Side-chain choices in a nanobody against a Synergistales nucleotidyltransferase domain

The starting design is a nanobody that sits across a helix and a strand of its target, a nucleotidyltransferase domain-containing protein from Synergistales. Nothing here is measured: all structures and binding effects are computational predictions.

Target sequence: MRMDHTKDFLLDIRKAVDAVLKSGLDIEAIYLFGSYAYGEPNEASDIDLYVVLSDDSKSQIRAIDAMEKIGMEIFKSDVYNVEILAGFADDFLSRTSLPTIEKTISDKGVVLYERSA

Starting nanobody: QVQLVETGGGLVQAGGSLRLSCAASGNFSKMIAMGWYRQAPGKQRELVAAIIGDYITEYADSVQGRFTISRDNAKNAVYLQMNSLTPEDTAVYFCNALFLYGADREGEYYYWGQGTQVTVSS

Here is the predicted structure of the unmutated complex.
């Protein structure tokens, strides 16, 4: 059983994005935020991801259930120290009008995935 | 398809400097993060330096203050300036890069170069 991971955050970011995309959820974008996007990262820093879900999926799943589903895929991928937030696209956009984490992510986050036009 | 090609390795005396270069070529959307890793004989590959986006950097403790990572977006290149080299820096140095993911889930977005040898003599 592996309790610690080797320090390789680019590989960990790649694995985390792959896990999010394998979840089967309808995803519009994935942002990196926190220390690795606009702070001072170190060995103890979490990889913070915000997953933007398609509004079409609102009738099928709640955001917290989506976060649990993503978390399970990340656990299966042996990626540790990853924190997941998720929100539907309309909710994400509306929250950027207030001093929220979504506004910070919109202003300073690093886009890791976006749906092709 | 993307290729990463490292250059700039070689033999140098302790206390010397080298500058490694890694250039990306092929069809890709955007390089979002790049790193330099190294592997000495009999050891695991370890992170040396990484740059995320245009300016967020991280360094291994053993190279902090001696090595500097940078990128040139116009050339799709990343560099590692290595100063005050010691024999413990002897290794094969690998470049890697993470590219912006798209809706095409069959593409590869994470690539490694083939490596360049750095040898520091005492």
């Amino acid at each position: 059983m592996r309790m610690d991971h080797t320090k390789d955050f680019l590989l960990d970011i790649r694995k985390a994005v792959d896990a999010v995309l394998k979840s089967g959820l309808d995803i519009e974008a994935i942002y990196l935020f926190g220390s690795y996007a606009y702070g001072e990262p170190n060995e103890a820093s979490d990889i913070d991801l915000y997953v933007v879900l398609s509004d079409d999926s609102k009738s099928q799943i709640r955001a917290i259930d989506a976060m649990e589903k993503i978390g399970m895929e990340i656990f299966k991928s042996d990626v540790y120290n990853v924190e997941i937030l998720a929100g539907f696209a309309d909710d994400f956009l509306s929250r950027t009008s207030l001093p929220t984490i979504e506004k910070t992510i919109s202003d300073k986050g690093v886009v890791l995935y976006e749906r092709s036009a | 398809q993307v290729q990463l090609v490292e250059t700039g390795g070689g033999l140098v005396q302790a206390g010397g400097s080298l500058r490694l270069s890694c250039a990306a070529s092929g069809n890709f959307s955007k390089m979002i993060a790049m790193g330099w890793y190294r592997q000495a004989p009999g050891k695991q590959r370890e992170l040396v330096a990484a740059i995320i986006g245009d300016y967020i950097t991280e360094y291994a403790d053993s190279v902090q203050g001696r090595f500097t990572i940078s990128r040139d977006n116009a050339k799709n290149a990343v560099y590692l300036q290595m100063n005050s080299l010691t024999p413990e820096d002897t290794a094969v140095y690998f470049c890697n890069a993470l590219f912006l993911y798209g809706a095409d889930r069959e593409g590869e977005y994470y690539y490694w170069g083939q490596g360049t040898q750095v040898t520091v003599s005492s």

Numbering runs sequentially along each chain, with no antibody scheme. In the binder's CDR3, L98 and Y110 cover the helix around target L10 and R14, while L100 lies along target strand residues V111 to Y113. Binder Y101 bridges the two, touching target V17, D18 and L21 and pairing its backbone with that of target L112.

From CDR1, I32 meets target L112 and A33 meets target L10. CDR2 reaches target F9 and the stretch from Y36 to P41, and framework Y37 hydrogen-bonds to target D8. Each design is compared with the template, meaning the best design so far, and replacements always name binder residues.

Design 1. With L100→F/Y110→L, computed binding goes down. In the template, L100 rests on target V111, L112 and Y113, and Y110 on target L10, L11 and R14. The variant has no reliable pose, so neither replacement can be singled out. The template stays.

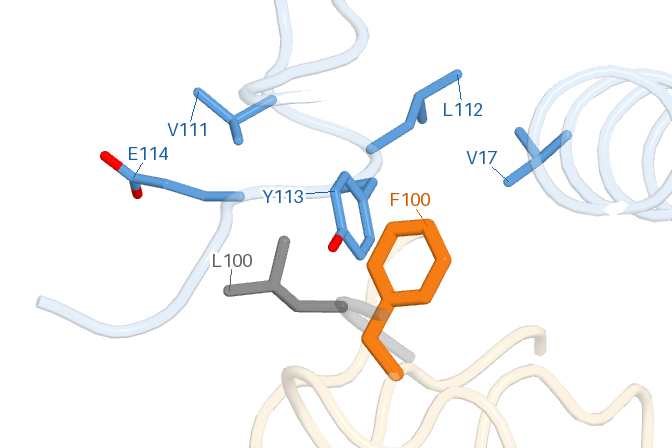
L100→F beside target V111 to E114, with the old side chain gray, the new one orange and target residues blue. Dashes in these pictures mark polar contacts in a single prediction; only those that persist from model to model count as bonds in the text.

Design 2. L100→M alone sends computed binding down and is dropped. Methionine is also hydrophobic, but longer and more flexible than leucine. The target strand may prefer a compact, branched side chain, though the pose is too uncertain to show this.

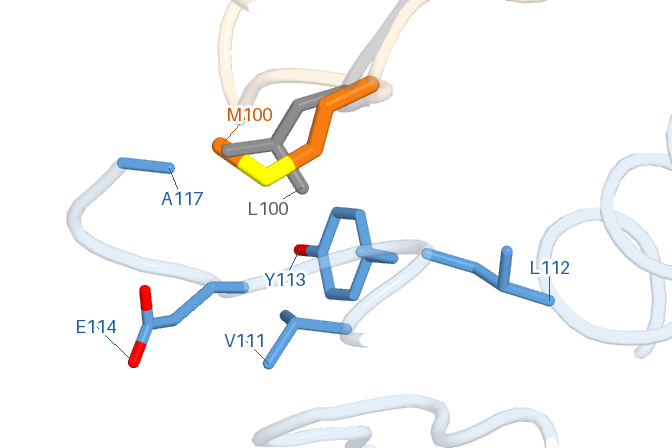
L100→M beside target V111, L112, Y113 and E114.

Design 3. For N96→I/L98→D, computed binding goes down, so the template stands. Binder N96 only grazes target L10, whereas L98 lies against target I13 and R14. No dependable pose emerges, but burying a charge beside I13 is plausibly costly, even with an arginine nearby.

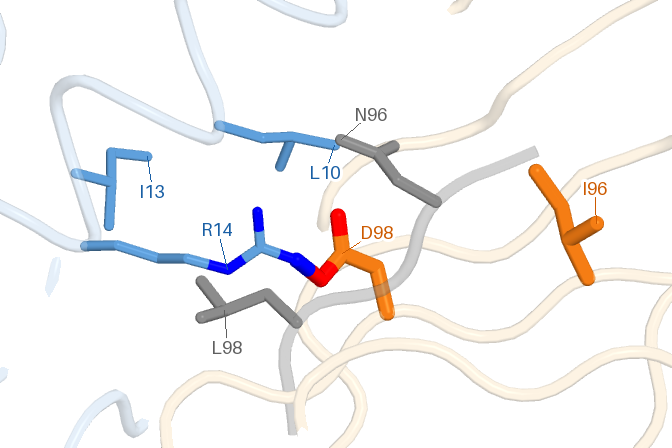
N96→I/L98→D near target L10, I13 and R14.

Design 4. Y101→L/Y110→D brings computed binding down and is not kept. The pair removes the ring that spans target V17, L21 and Y113, its hydrogen bond to target D18, and the ring over target L10 and L11. The variant cannot be placed with confidence, leaving the cause open.

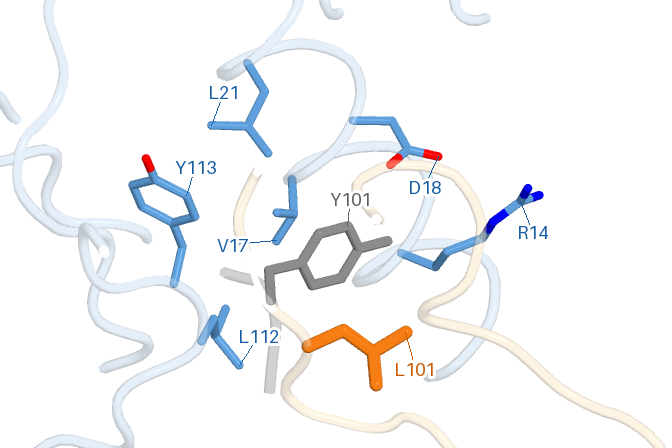
Y101→L, with the variant laid onto the template's pose, near target V17, D18, L21 and Y113.

Design 5. With I56→S/G102→R/Y109→F, computed binding goes up sharply, and this becomes the template. In CDR2, S56 trades isoleucine's packing on target Y36 to Y38 and P41 for hydrogen bonds to the backbone of target S35 and Y36. In CDR3, R102 forms a salt bridge with target E114, which glycine hardly reached, and touches target A117.

Binder F109 settles on target R14 and V17, where tyrosine had no lasting contact, and binder A103 gains a backbone hydrogen bond with target E114. All three replacements look useful, but their shares cannot be separated.

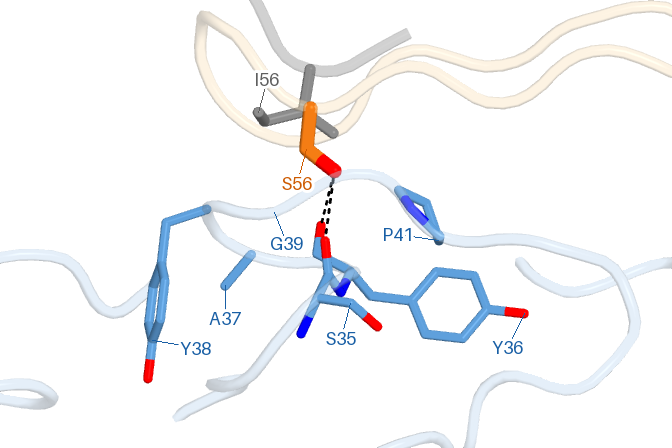
I56→S among target S35 to G39 and P41.

Design 6. Computed binding under I52→T/Y101→L goes far down, and the template is unchanged. Binder I52 sits against target F9 and Y36, an aromatic patch that a smaller, polar threonine may cover poorly. However, Y101 also loses its ring, and no trustworthy pose separates the effects.

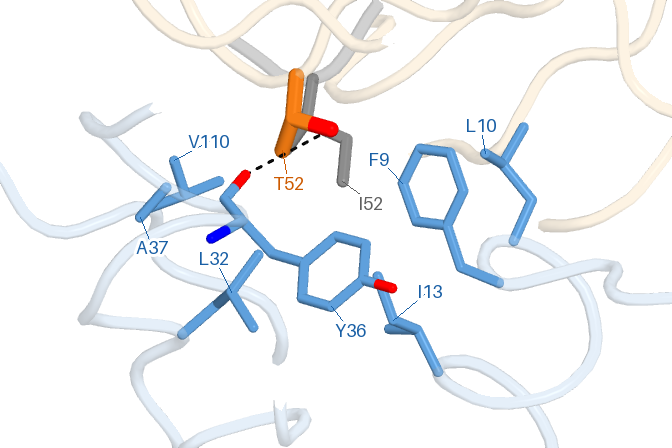
I52→T near target F9, I13, L32 and Y36.

Design 7. E58→F/L100→V sends computed binding up, giving a new template. Binder F58 touches target F9 as the glutamate did, but an aromatic ring is probably a better neighbor for it than a charge. V100 keeps target V111, Y113 and E114 while letting go of L112. Elsewhere, binder Y101 regains target V17 and D18, and binder F109 leaves the helix. Either replacement could carry the gain.

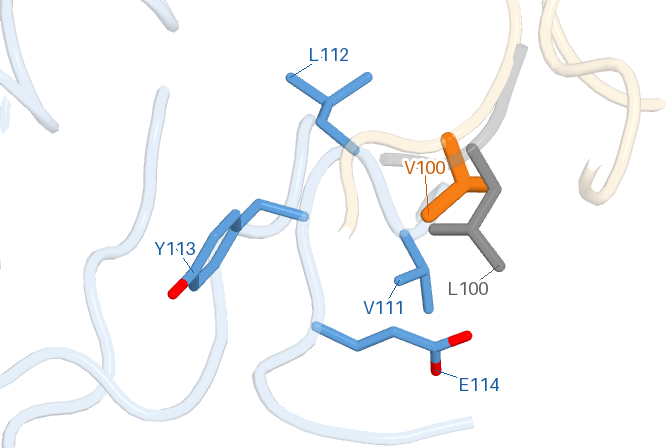
L100→V beside target V111 to E114.

Design 8. With A97→S/L98→W/Y110→F, computed binding goes down, and all three are discarded. S97 makes no lasting contact. W98 reaches target V17 and L112 but gives up L10. F110, lacking a hydroxyl, loses the hydrogen bond to target D8 and keeps only R14. Binder A33 also leaves target L10, so disturbed packing around that leucine is a possible cause.

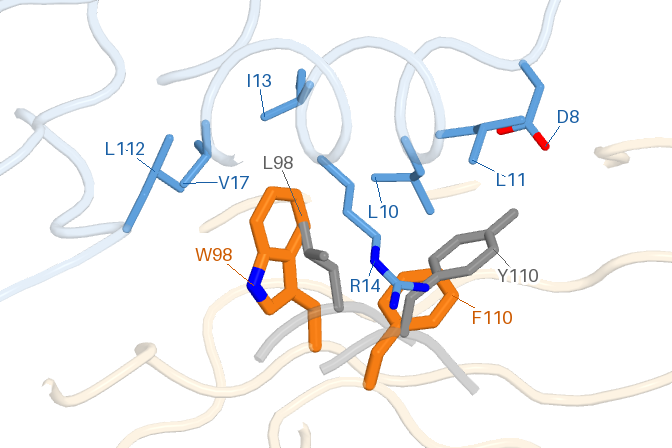
L98→W/Y110→F around target D8, L10, L11 and R14.

Design 9. A97→F takes computed binding down, and alanine stays. The alanine merely brushes target L10, and the ring finds no steady partner. Binder Y101 meanwhile loses target V17 and D18, suggesting that bulk at the base of CDR3 acts indirectly, by shifting the loop.

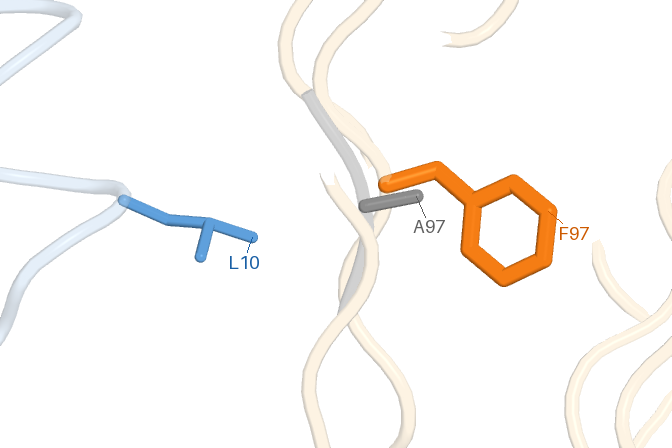
A97→F near target L10.

Design 10. After Y55→A, computed binding goes down, so tyrosine is retained. In the template this CDR2 ring packs against target Y38, which alanine is too short to reach. Other contacts come and go, but the lost aromatic pairing is the simplest explanation.

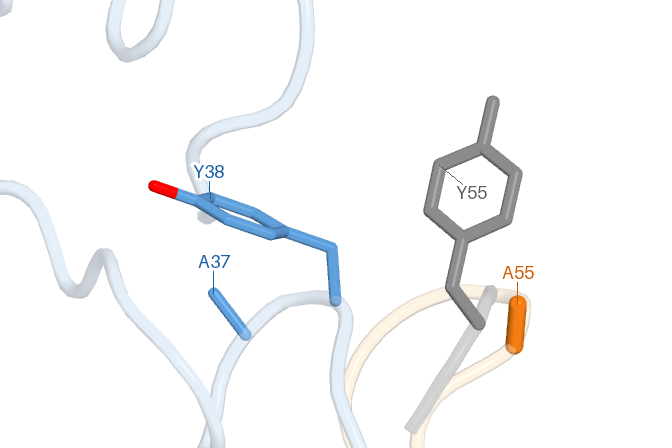
Y55→A beside target A37 and Y38.

Design 11. For V100→I/R102→N, computed binding goes down and the template holds. I100 exchanges target Y113 for L112. N102 scarcely reaches target E114, where arginine lay against both E114 and A117, and binder A103 loses its backbone hydrogen bond to E114. A looser hold on the end of the strand is a likely cause, though neither replacement is tested alone.

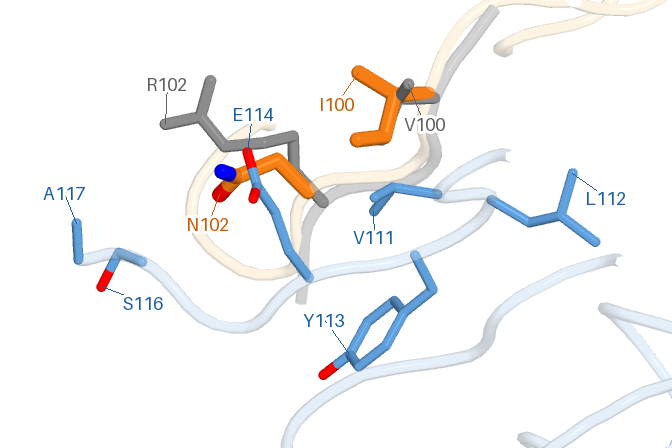
V100→I/R102→N along target V111 to E114, S116 and A117.

Design 12. I32→V/Y110→E moves computed binding down and is set aside. In CDR1, V32 touches target V110 and L112 just as isoleucine does. Binder E110 forms a salt bridge with target R14 but abandons the packing on L10 and L11 and the hydrogen bond to D8. An exposed charge pair may be poor payment for that hydrophobic cover.

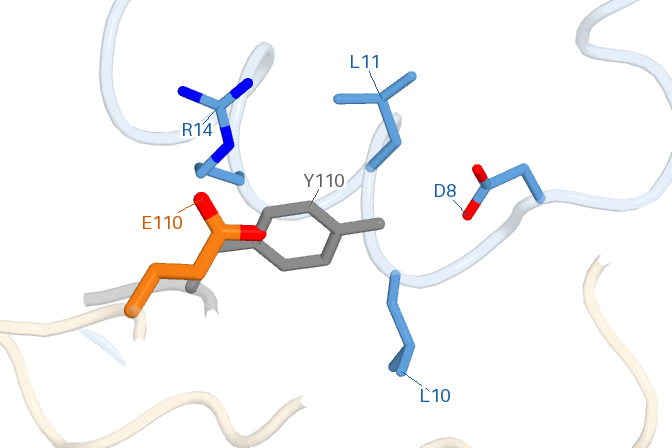
Y110→E near target D8, L10, L11 and R14.

Design 13. With I32→V alone, computed binding goes up, and the template now carries valine. It keeps target L112 and loses V110, so the contacts do not explain the gain. The result does point to Y110→E as the harmful half of design 12.

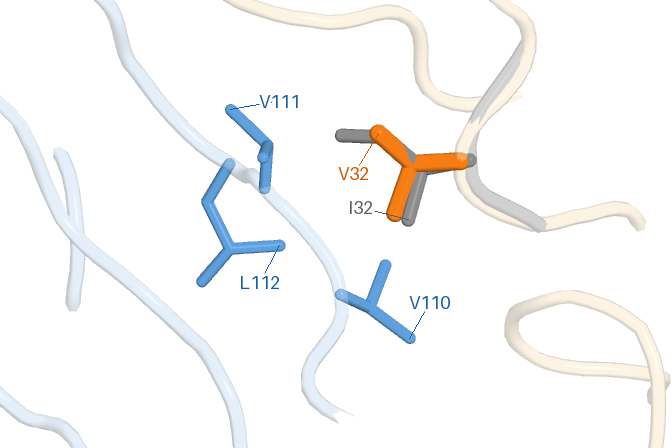
I32→V beside target V110, V111 and L112.

Design 14. V100→L/Y101→L sends computed binding up and is adopted. Binder L100 recovers target L112 while holding V111, Y113 and E114. L101 gives up target V17, D18 and L21, yet keeps Y113 and the backbone hydrogen bonds to L112 and E114. Strand pairing may therefore matter more here than reaching the helix. Y101→L also appears in designs 4 and 6, so their losses may stem from its partner replacements or the different templates.

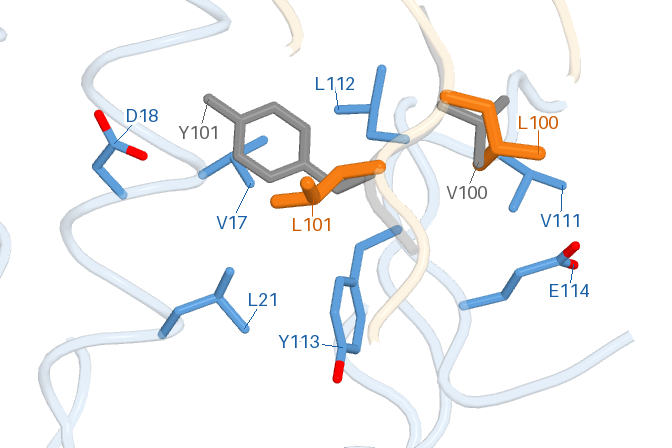
V100→L/Y101→L between target V111 to E114 and V17, D18 and L21.

Design 15. On L98→Y, computed binding goes down steeply, and leucine remains. Tyrosine keeps target R14 and hydrogen-bonds to the backbone of target L112, but loses L10 and I13. The ring seems to fit this hydrophobic stretch of helix poorly, and the new bond does not compensate.

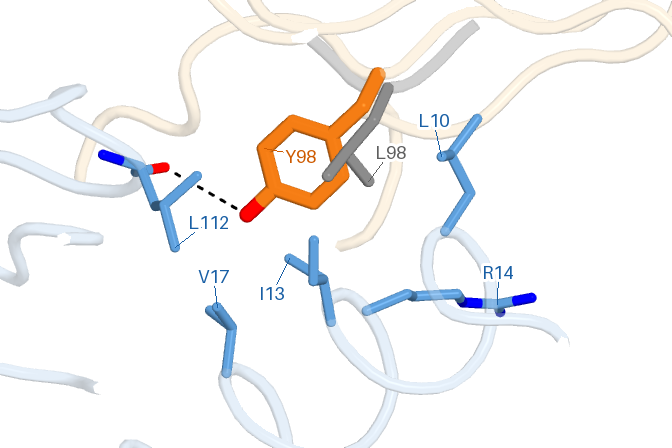
L98→Y among target L10, I13, R14 and L112.

Design 16. With L98→Y/Y110→E, computed binding goes down, leaving the template in place. Binder Y98 now touches target L10 and hydrogen-bonds to its backbone, but still misses I13. Binder E110 gains a salt bridge to target R14 and loses L10 and L11. The drop is milder than for L98→Y alone, so these effects do not simply add.

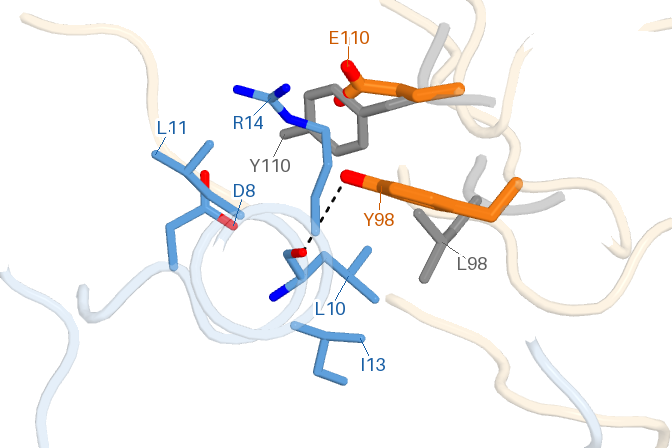
L98→Y/Y110→E around target L10, L11, I13 and R14.

Design 17. G53→N/L100→V/Y110→E brings computed binding down and is not carried forward. In CDR2, N53 packs on target V110, which glycine only skims. Binder V100 retains just target V111, and binder E110 again swaps target L10 and L11 for a salt bridge with R14. Thinner packing on both strand and helix could account for the loss.

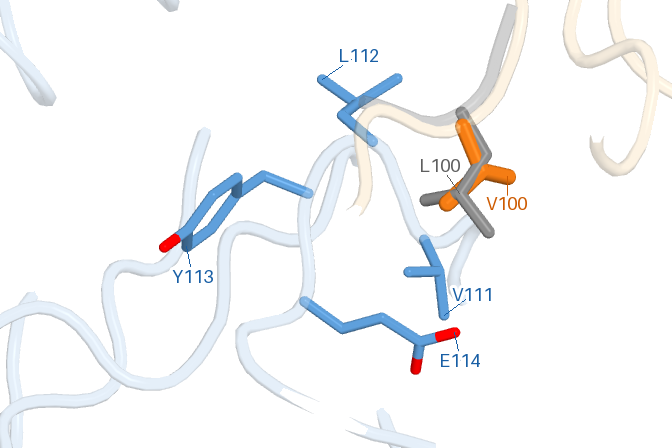
L100→V against target V111, L112, Y113 and E114.

The best overall is design 14, which carries I32→V/I56→S/E58→F/Y101→L/G102→R/Y109→F, with position 100 back at leucine. Its computed binding is far above that of the start, and its interface is predicted with confidence.

Final nanobody: QVQLVETGGGLVQAGGSLRLSCAASGNFSKMVAMGWYRQAPGKQRELVAAIIGDYSTFYADSVQGRFTISRDNAKNAVYLQMNSLTPEDTAVYFCNALFLLRADREGEFYYWGQGTQVTVSS

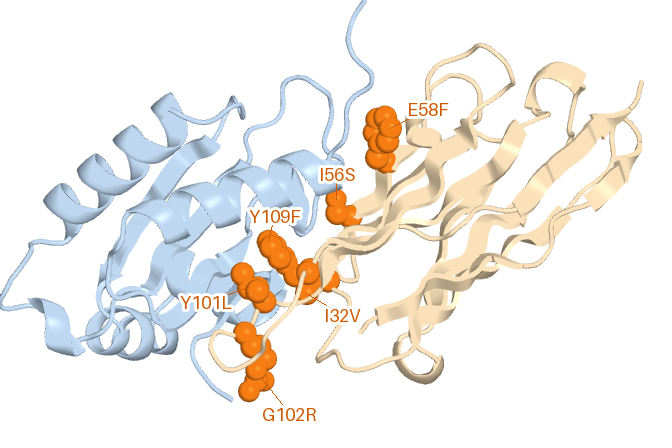
The final complex, with the target pale blue, the binder pale orange and side chains that differ from the start as orange spheres.

On the target helix, the predictions favor hydrophobic cover: leucine at binder 98 against L10 and I13, and tyrosine at binder 110 over L10, L11 and R14. Along the target strand, they favor leucine at binder 100 and backbone pairing through binder 101 and 103, with leucine sufficient at 101 in the final setting. Valine is preferred to isoleucine at binder 32.

In CDR2, the predictions favor an aromatic ring at 55 against target Y38, and the best design keeps I52 against target I13 and Y36. Other favored residues arrive only in combinations: binder S56 for the target backbone at S35 and Y36, F58 for target F9, R102 for target E114, and F109 for target R14 and V17.

The predictions argue against a large ring at binder 97 or 98, methionine at 100, and probably a charge at 98. They also disfavor trading the packing of binder Y110 for a salt bridge with target R14.